The starting design was a 71-residue helical minibinder set against loops near the C-terminal end of a bacterial pentapeptide repeat-containing protein. All structures and outcomes here came from computation, not experiment.

Target sequence: MYGADLCGADLRGADLRDADLCGANLRGANLYGANLCGADLRDADLRDADLCGANLRGANLYGANLRGADLRGANLYGADLCGADLRGADLRDADLCGANLRGANLYGANL

Starting binder: SSINEMIFNAANEAAIILFQEAETLEEFEEKLAELREAAAGVPDEATRKRIAKVFDKVQRLFRAQYERDNQ

Below, residues numbered 91 and above are the target's, and lower numbers are the binder's. On helix 1, Ile16, Phe19 and Gln20 lay against the patch formed by target Leu106, Tyr107 and Leu111, flanked by hydrogen bonds from Asn12 and Glu21. On helix 3, Val54 and Lys57 met target Leu111, Leu61 covered Leu96 and Leu101, and Asp69 formed a salt bridge with Arg102.

Each mutant was built on and compared with the best design so far, and only improvements were carried forward.

## Mutant 1

Predicted binding with I16M and F19Q worsened sharply. Ile16 had packed against target Leu106, Tyr107 and Leu111, and Phe19 against Leu106, but the mutant could not be placed reliably. A flexible methionine and a polar glutamine may have covered this hydrophobic patch poorly.

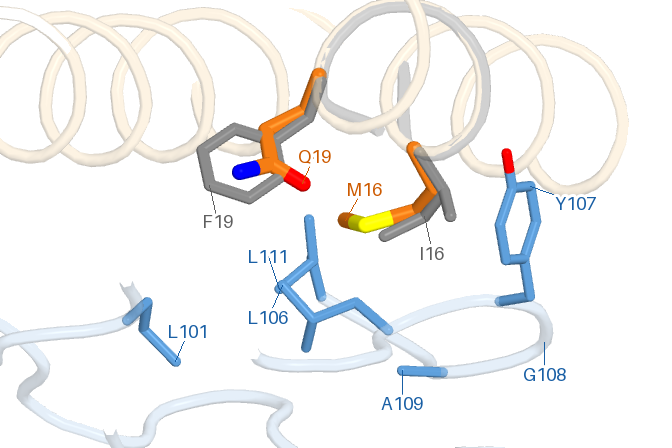
I16M and F19Q laid onto the earlier pose near Leu106, Tyr107 and Leu111, with old side chains gray, new ones orange and target residues blue. The close-ups each come from a single predicted structure, whose polar contacts are dashed; some don't hold up in repeat predictions, and the text doesn't count them.

## Mutant 2

The modeling suggested that I16T, E21D and R68L loosened binding, and the pose was uncertain. Threonine added polarity at the hydrophobic patch, aspartate shortened the side chain that had reached target Tyr107, and leucine could not repeat Arg68's hydrogen bond to the Ala99 backbone. Any of these could have contributed.

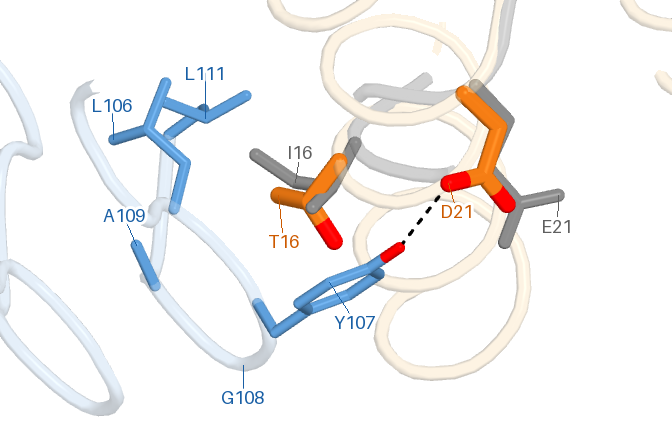
I16T and E21D beside target Leu106, Tyr107 and Leu111.

## Mutant 3

Carrying I16V and Q20M, the binder outperformed the starting design in predicted binding, and both mutations were kept. Val16 retained isoleucine's partners. Met20 gave up glutamine's hydrogen bond to the target Ala104 backbone and packed along Asn105, Leu106 and Tyr107. Nonpolar cover plausibly suited this patch, though neither mutation was tested alone.

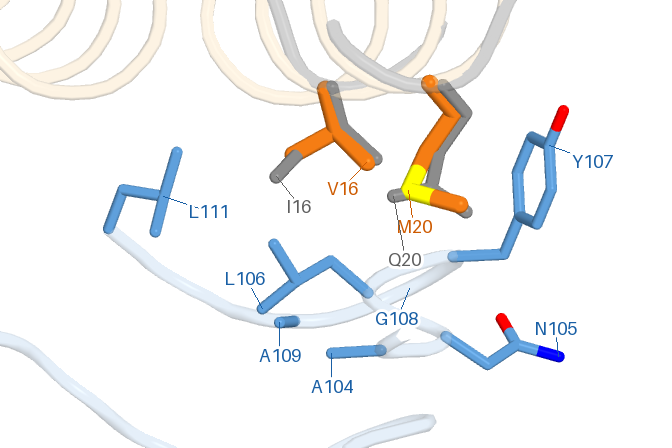
I16V and Q20M against target Asn105, Leu106, Tyr107 and Leu111.

## Mutant 4

Swapping in N12D and V54I left a weaker predicted binder. Asn12 had hydrogen-bonded to the target backbone at Ala109 and Leu111, whereas Asp12 only grazed that stretch, perhaps because it lacked the amide's hydrogen donor. Ile54 still packed on Leu111, but Leu61 lost contact with Leu101, and new backbone bonds from Gln65 and Arg68 did not compensate.

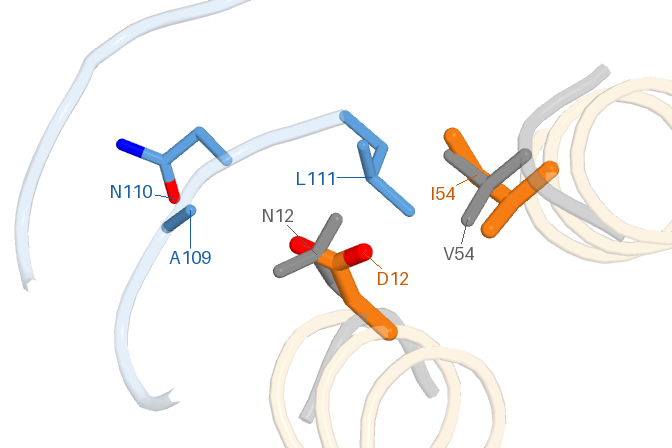
N12D and V54I near target Ala109, Asn110 and Leu111.

## Mutant 5

Computed binding with M20F and L61F fell steeply, and no dependable pose emerged. Met20 had lain along target Asn105 to Tyr107, and Leu61 against Leu96 and Leu101. Both sites stayed hydrophobic, so rigid aromatic bulk may have been the difficulty at one or both.

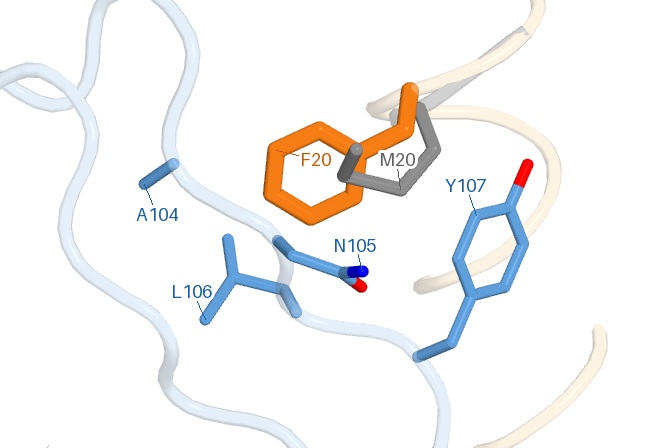
M20F laid onto the earlier pose beside target Asn105, Leu106 and Tyr107.

## Mutant 6

The modeling indicated that V16L and I17D greatly loosened binding, leaving the placement unresolved. Leucine changed the branching of a residue fitted against target Leu106, Tyr107 and Leu111, while aspartate put a charge where Ile17 had brushed Tyr107. Their effects could not be separated.

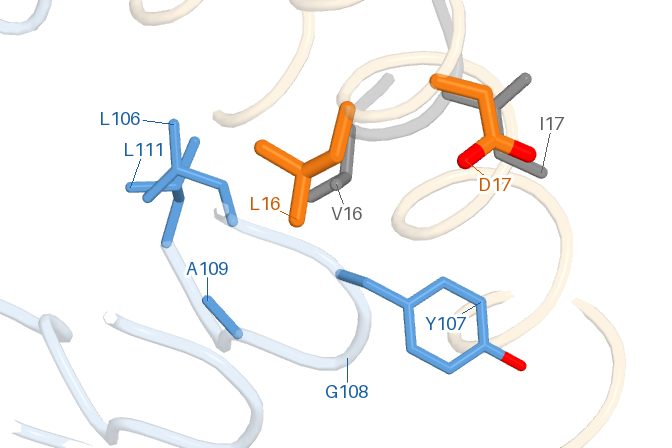
V16L and I17D near target Leu106, Tyr107 and Leu111.

## Mutant 7

With K57I, the binder matched the best design so far in predicted binding. Lys57 had hydrogen-bonded to the target backbone at Leu91 and Leu111, while Ile57 hardly reached Leu111. Those bonds apparently added little net benefit, perhaps because they displaced similar bonds to water.

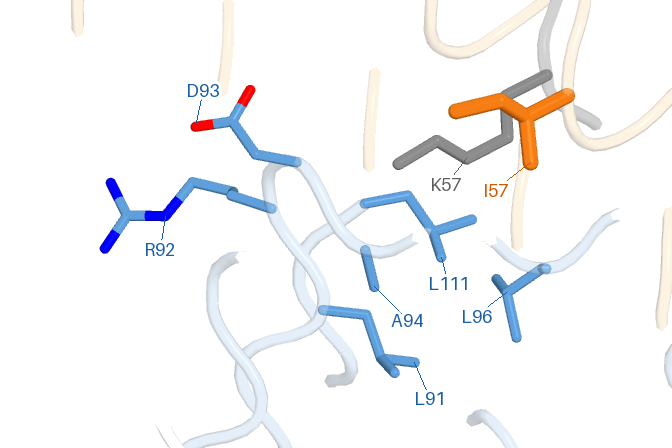
K57I near target Leu91 and Leu111.

## Mutant 8

Swapping in N12Q left an equally good predicted binder. The longer amide kept the backbone bond to target Leu111 and traded the one to Ala109 for bonding and packing with Asn110. Elsewhere, Gln65 gained contacts while Val16 lost Leu111, so gains and losses may have canceled.

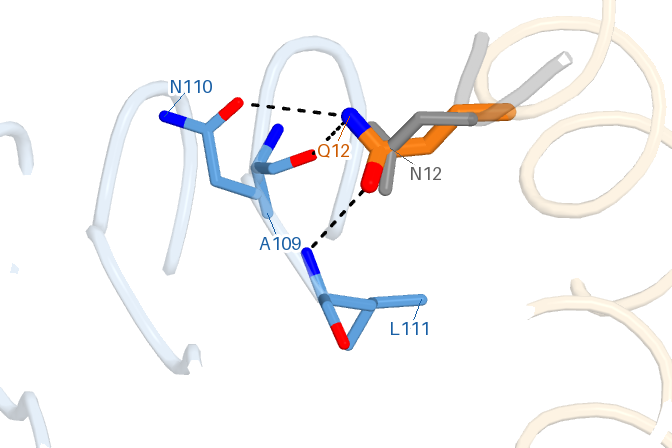
N12Q beside target Ala109, Asn110 and Leu111.

## Mutant 9

Predicted binding with V16A and M20L dropped heavily, with no trustworthy pose. Both original residues had packed on target Leu106 and Tyr107. Alanine offered less surface and leucine was shorter and more branched than methionine, suggesting that shape mattered as well as hydrophobicity.

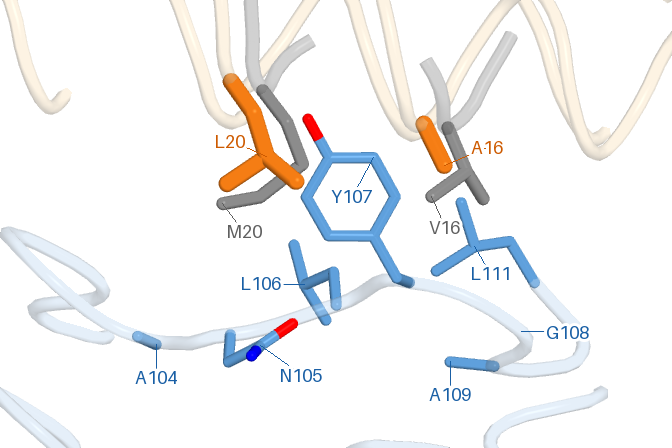
V16A and M20L near target Leu106, Tyr107 and Leu111.

## Mutant 10

The modeled complex suggested that N12E did not change binding. Like glutamine, Glu12 bonded to target Asn110 and the Leu111 backbone, although Val16 and Val54 lost their packing on Leu111. Negative charge was therefore tolerated here, and glutamate's extra reach may have allowed bonds that aspartate missed.

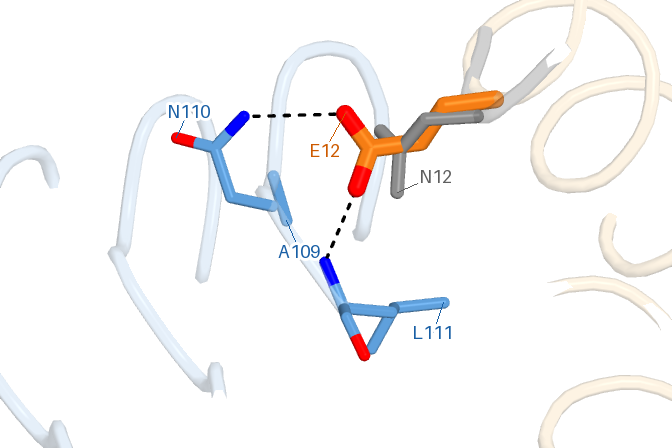
N12E beside target Ala109, Asn110 and Leu111.

## Mutant 11

The binder carrying F8A surpassed the best design so far in predicted binding, and the mutation was kept. Neither residue at this helix 1 position touched the target steadily. However, Lys57 gained a backbone bond to target Ala94 and Gln65 packed on Arg102, so removing the ring may have helped the binder settle indirectly.

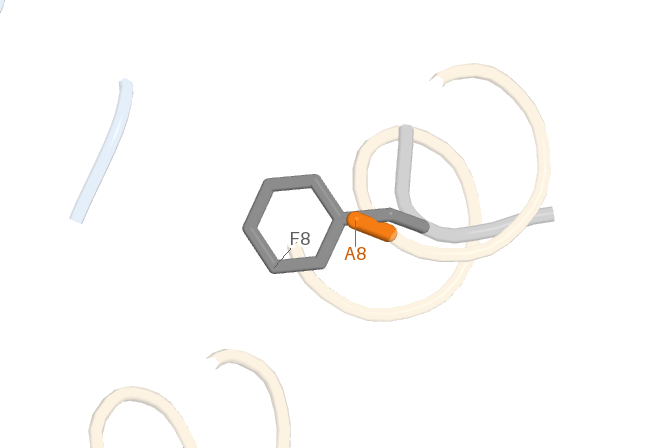
F8A, with no target residue close enough to be drawn.

## Mutant 12

Swapping in I17N left predicted binding about level. Both side chains only skimmed target Tyr107, as would be expected at the rim of an interface. Gln65 lost its packing on Arg102 without evident cost.

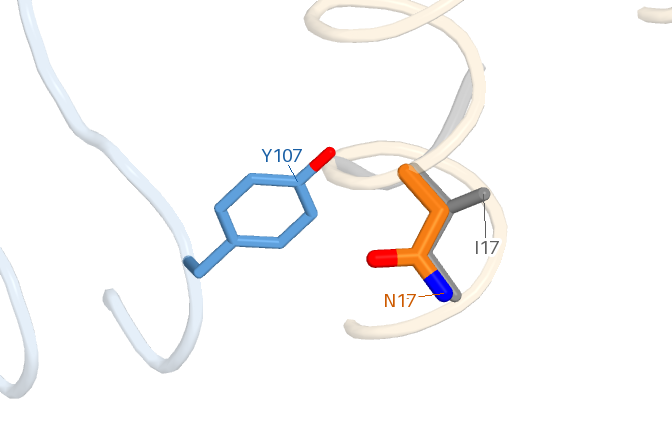
I17N beside target Tyr107.

## Mutant 13

Computed binding with K57N and R68L worsened. Asn57 kept the backbone bond to target Leu111 but lost those to Leu91 and Ala94, and Leu68 lost the bond to Ala99. A new salt bridge from Lys53 to target Asp93 did not make up the difference. Since K57I had been neutral, suspicion leaned toward R68L, which was never isolated.

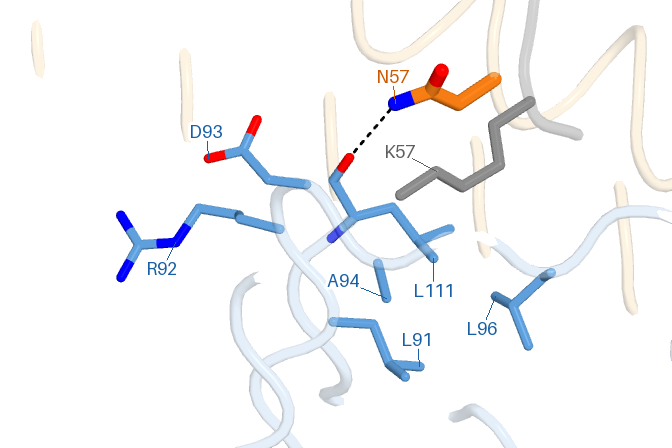
K57N near target Leu91, Ala94 and Leu111.

## Mutant 14

The modeling suggested that N12E, E21N and R68Y loosened binding severely, and the mutant had no reliable placement. N12E alone had been tolerated earlier. Disturbing Glu21's bond to target Tyr107 or Arg68's bond to the Ala99 backbone was thus the likelier cause.

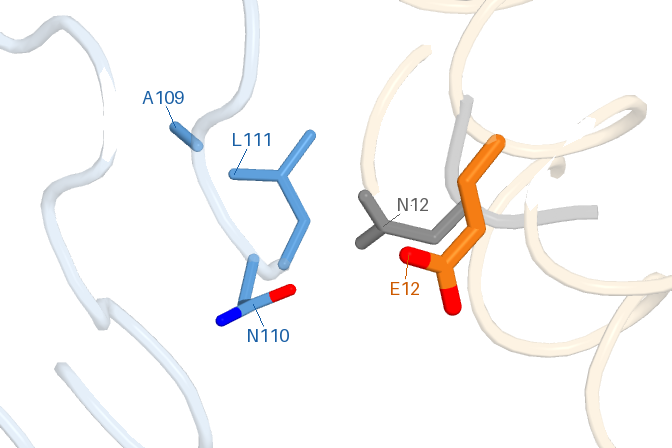
N12E near target Ala109, Asn110 and Leu111.

## Mutant 15

Carrying S1P, I3E and A64E, the binder beat the best design so far in predicted binding, and all three mutations were kept. The N-terminal positions made no steady target contact before or after. On helix 3, Glu64 reached the target Gly98 backbone with a hydrogen bond unavailable to alanine, a plausible but unproven source of the gain.

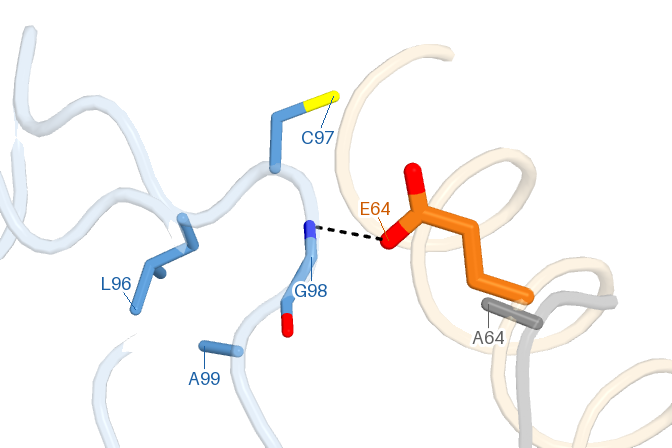
A64E beside target Cys97, Gly98 and Ala99.

## Mutant 16

Swapping I17N into this newer design again left an equally good predicted binder. This time Asn17 packed against target Tyr107, which isoleucine had only brushed, but the closer contact brought no clear benefit.

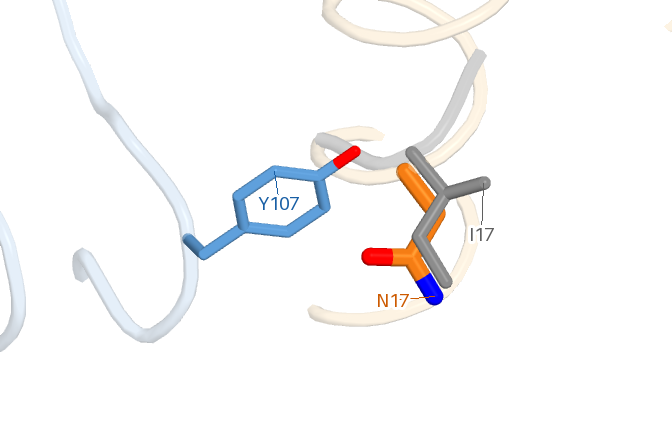
I17N next to target Tyr107.

## Mutant 17

Predicted binding with L61S and Y66D improved, and both mutations were kept. Ser61 surrendered most of leucine's packing on target Leu96 and Leu101, while Lys57 came to rest on Leu96. Position 66 had no steady target contact in either form. A smaller residue at 61 may have let helix 3 seat better, but the contacts did not clearly explain the gain.

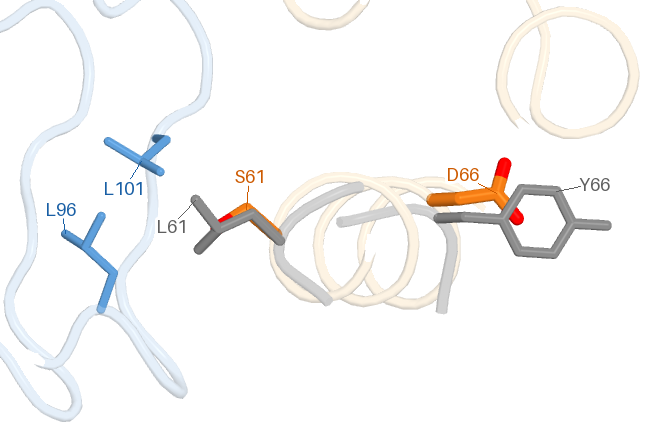
L61S and Y66D, with target Leu96 and Leu101.

## Mutant 18

The modeled complex suggested that S61E loosened binding dramatically. Glu61 touched more of the target than serine had, packing on Leu96 and Leu101 and hydrogen-bonding to the Cys97 backbone. Burying a charge against those leucines probably cost more than the new contacts returned.

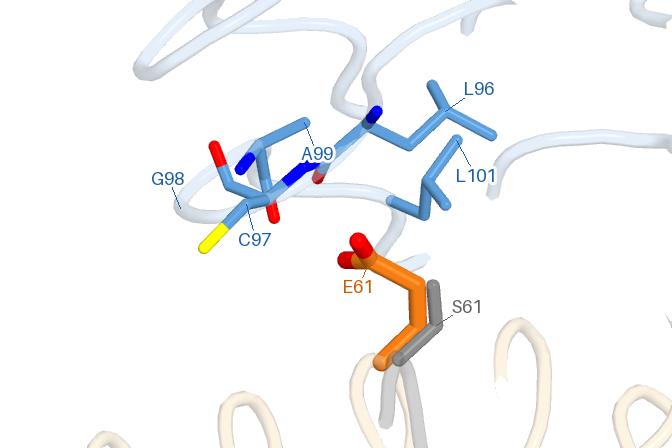
S61E against target Leu96, Cys97 and Leu101.

## The resulting design

Mutant 17 was the best overall, combining S1P, I3E, F8A, I16V, Q20M, L61S, A64E and Y66D. Its predicted binding was far better than the starting design's, and its interface was modeled with confidence.

Final binder: PSENEMIANAANEAAVILFMEAETLEEFEEKLAELREAAAGVPDEATRKRIAKVFDKVQRSFREQDERDNQ

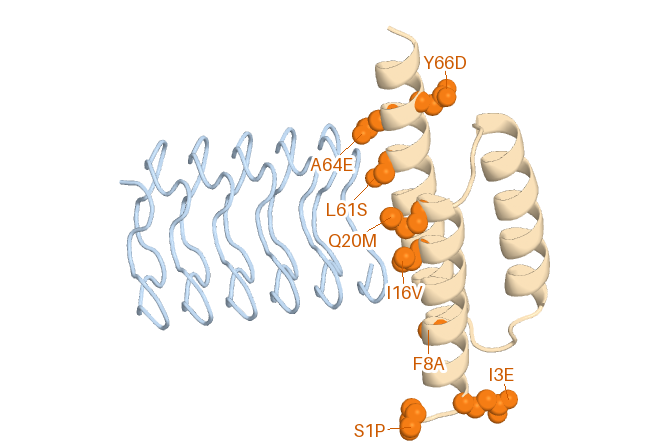
The whole final complex, with the target pale blue, the binder pale orange and side chains that differ from the start as orange spheres.

## What this target wants

The predictions favored closely fitted nonpolar cover of target Leu106, Tyr107 and Leu111, supplied by binder Val16, Phe19, Met20 and Val54. Every mutant that moved position 16 away from isoleucine or valine fared worse, though always alongside other mutations.

Around that patch, the predictions favored polar side chains with enough reach: asparagine, glutamine or glutamate at 12, and glutamate at 21 for target Tyr107. The best design also had Glu64 at the target Gly98 backbone, Arg68 against Asn100 and Asp69 paired with Arg102. Positions 17 and 57 tolerated some change, and alanine was preferred to phenylalanine at 8, away from direct contact.

The clearest thing to avoid was glutamate at 61, facing target Leu96 and Leu101, where uncharged serine or leucine was accommodated. With less certainty, the predictions also argued against aromatic bulk at 20 or 61, aspartate at 12 and replacing Glu21 or Arg68.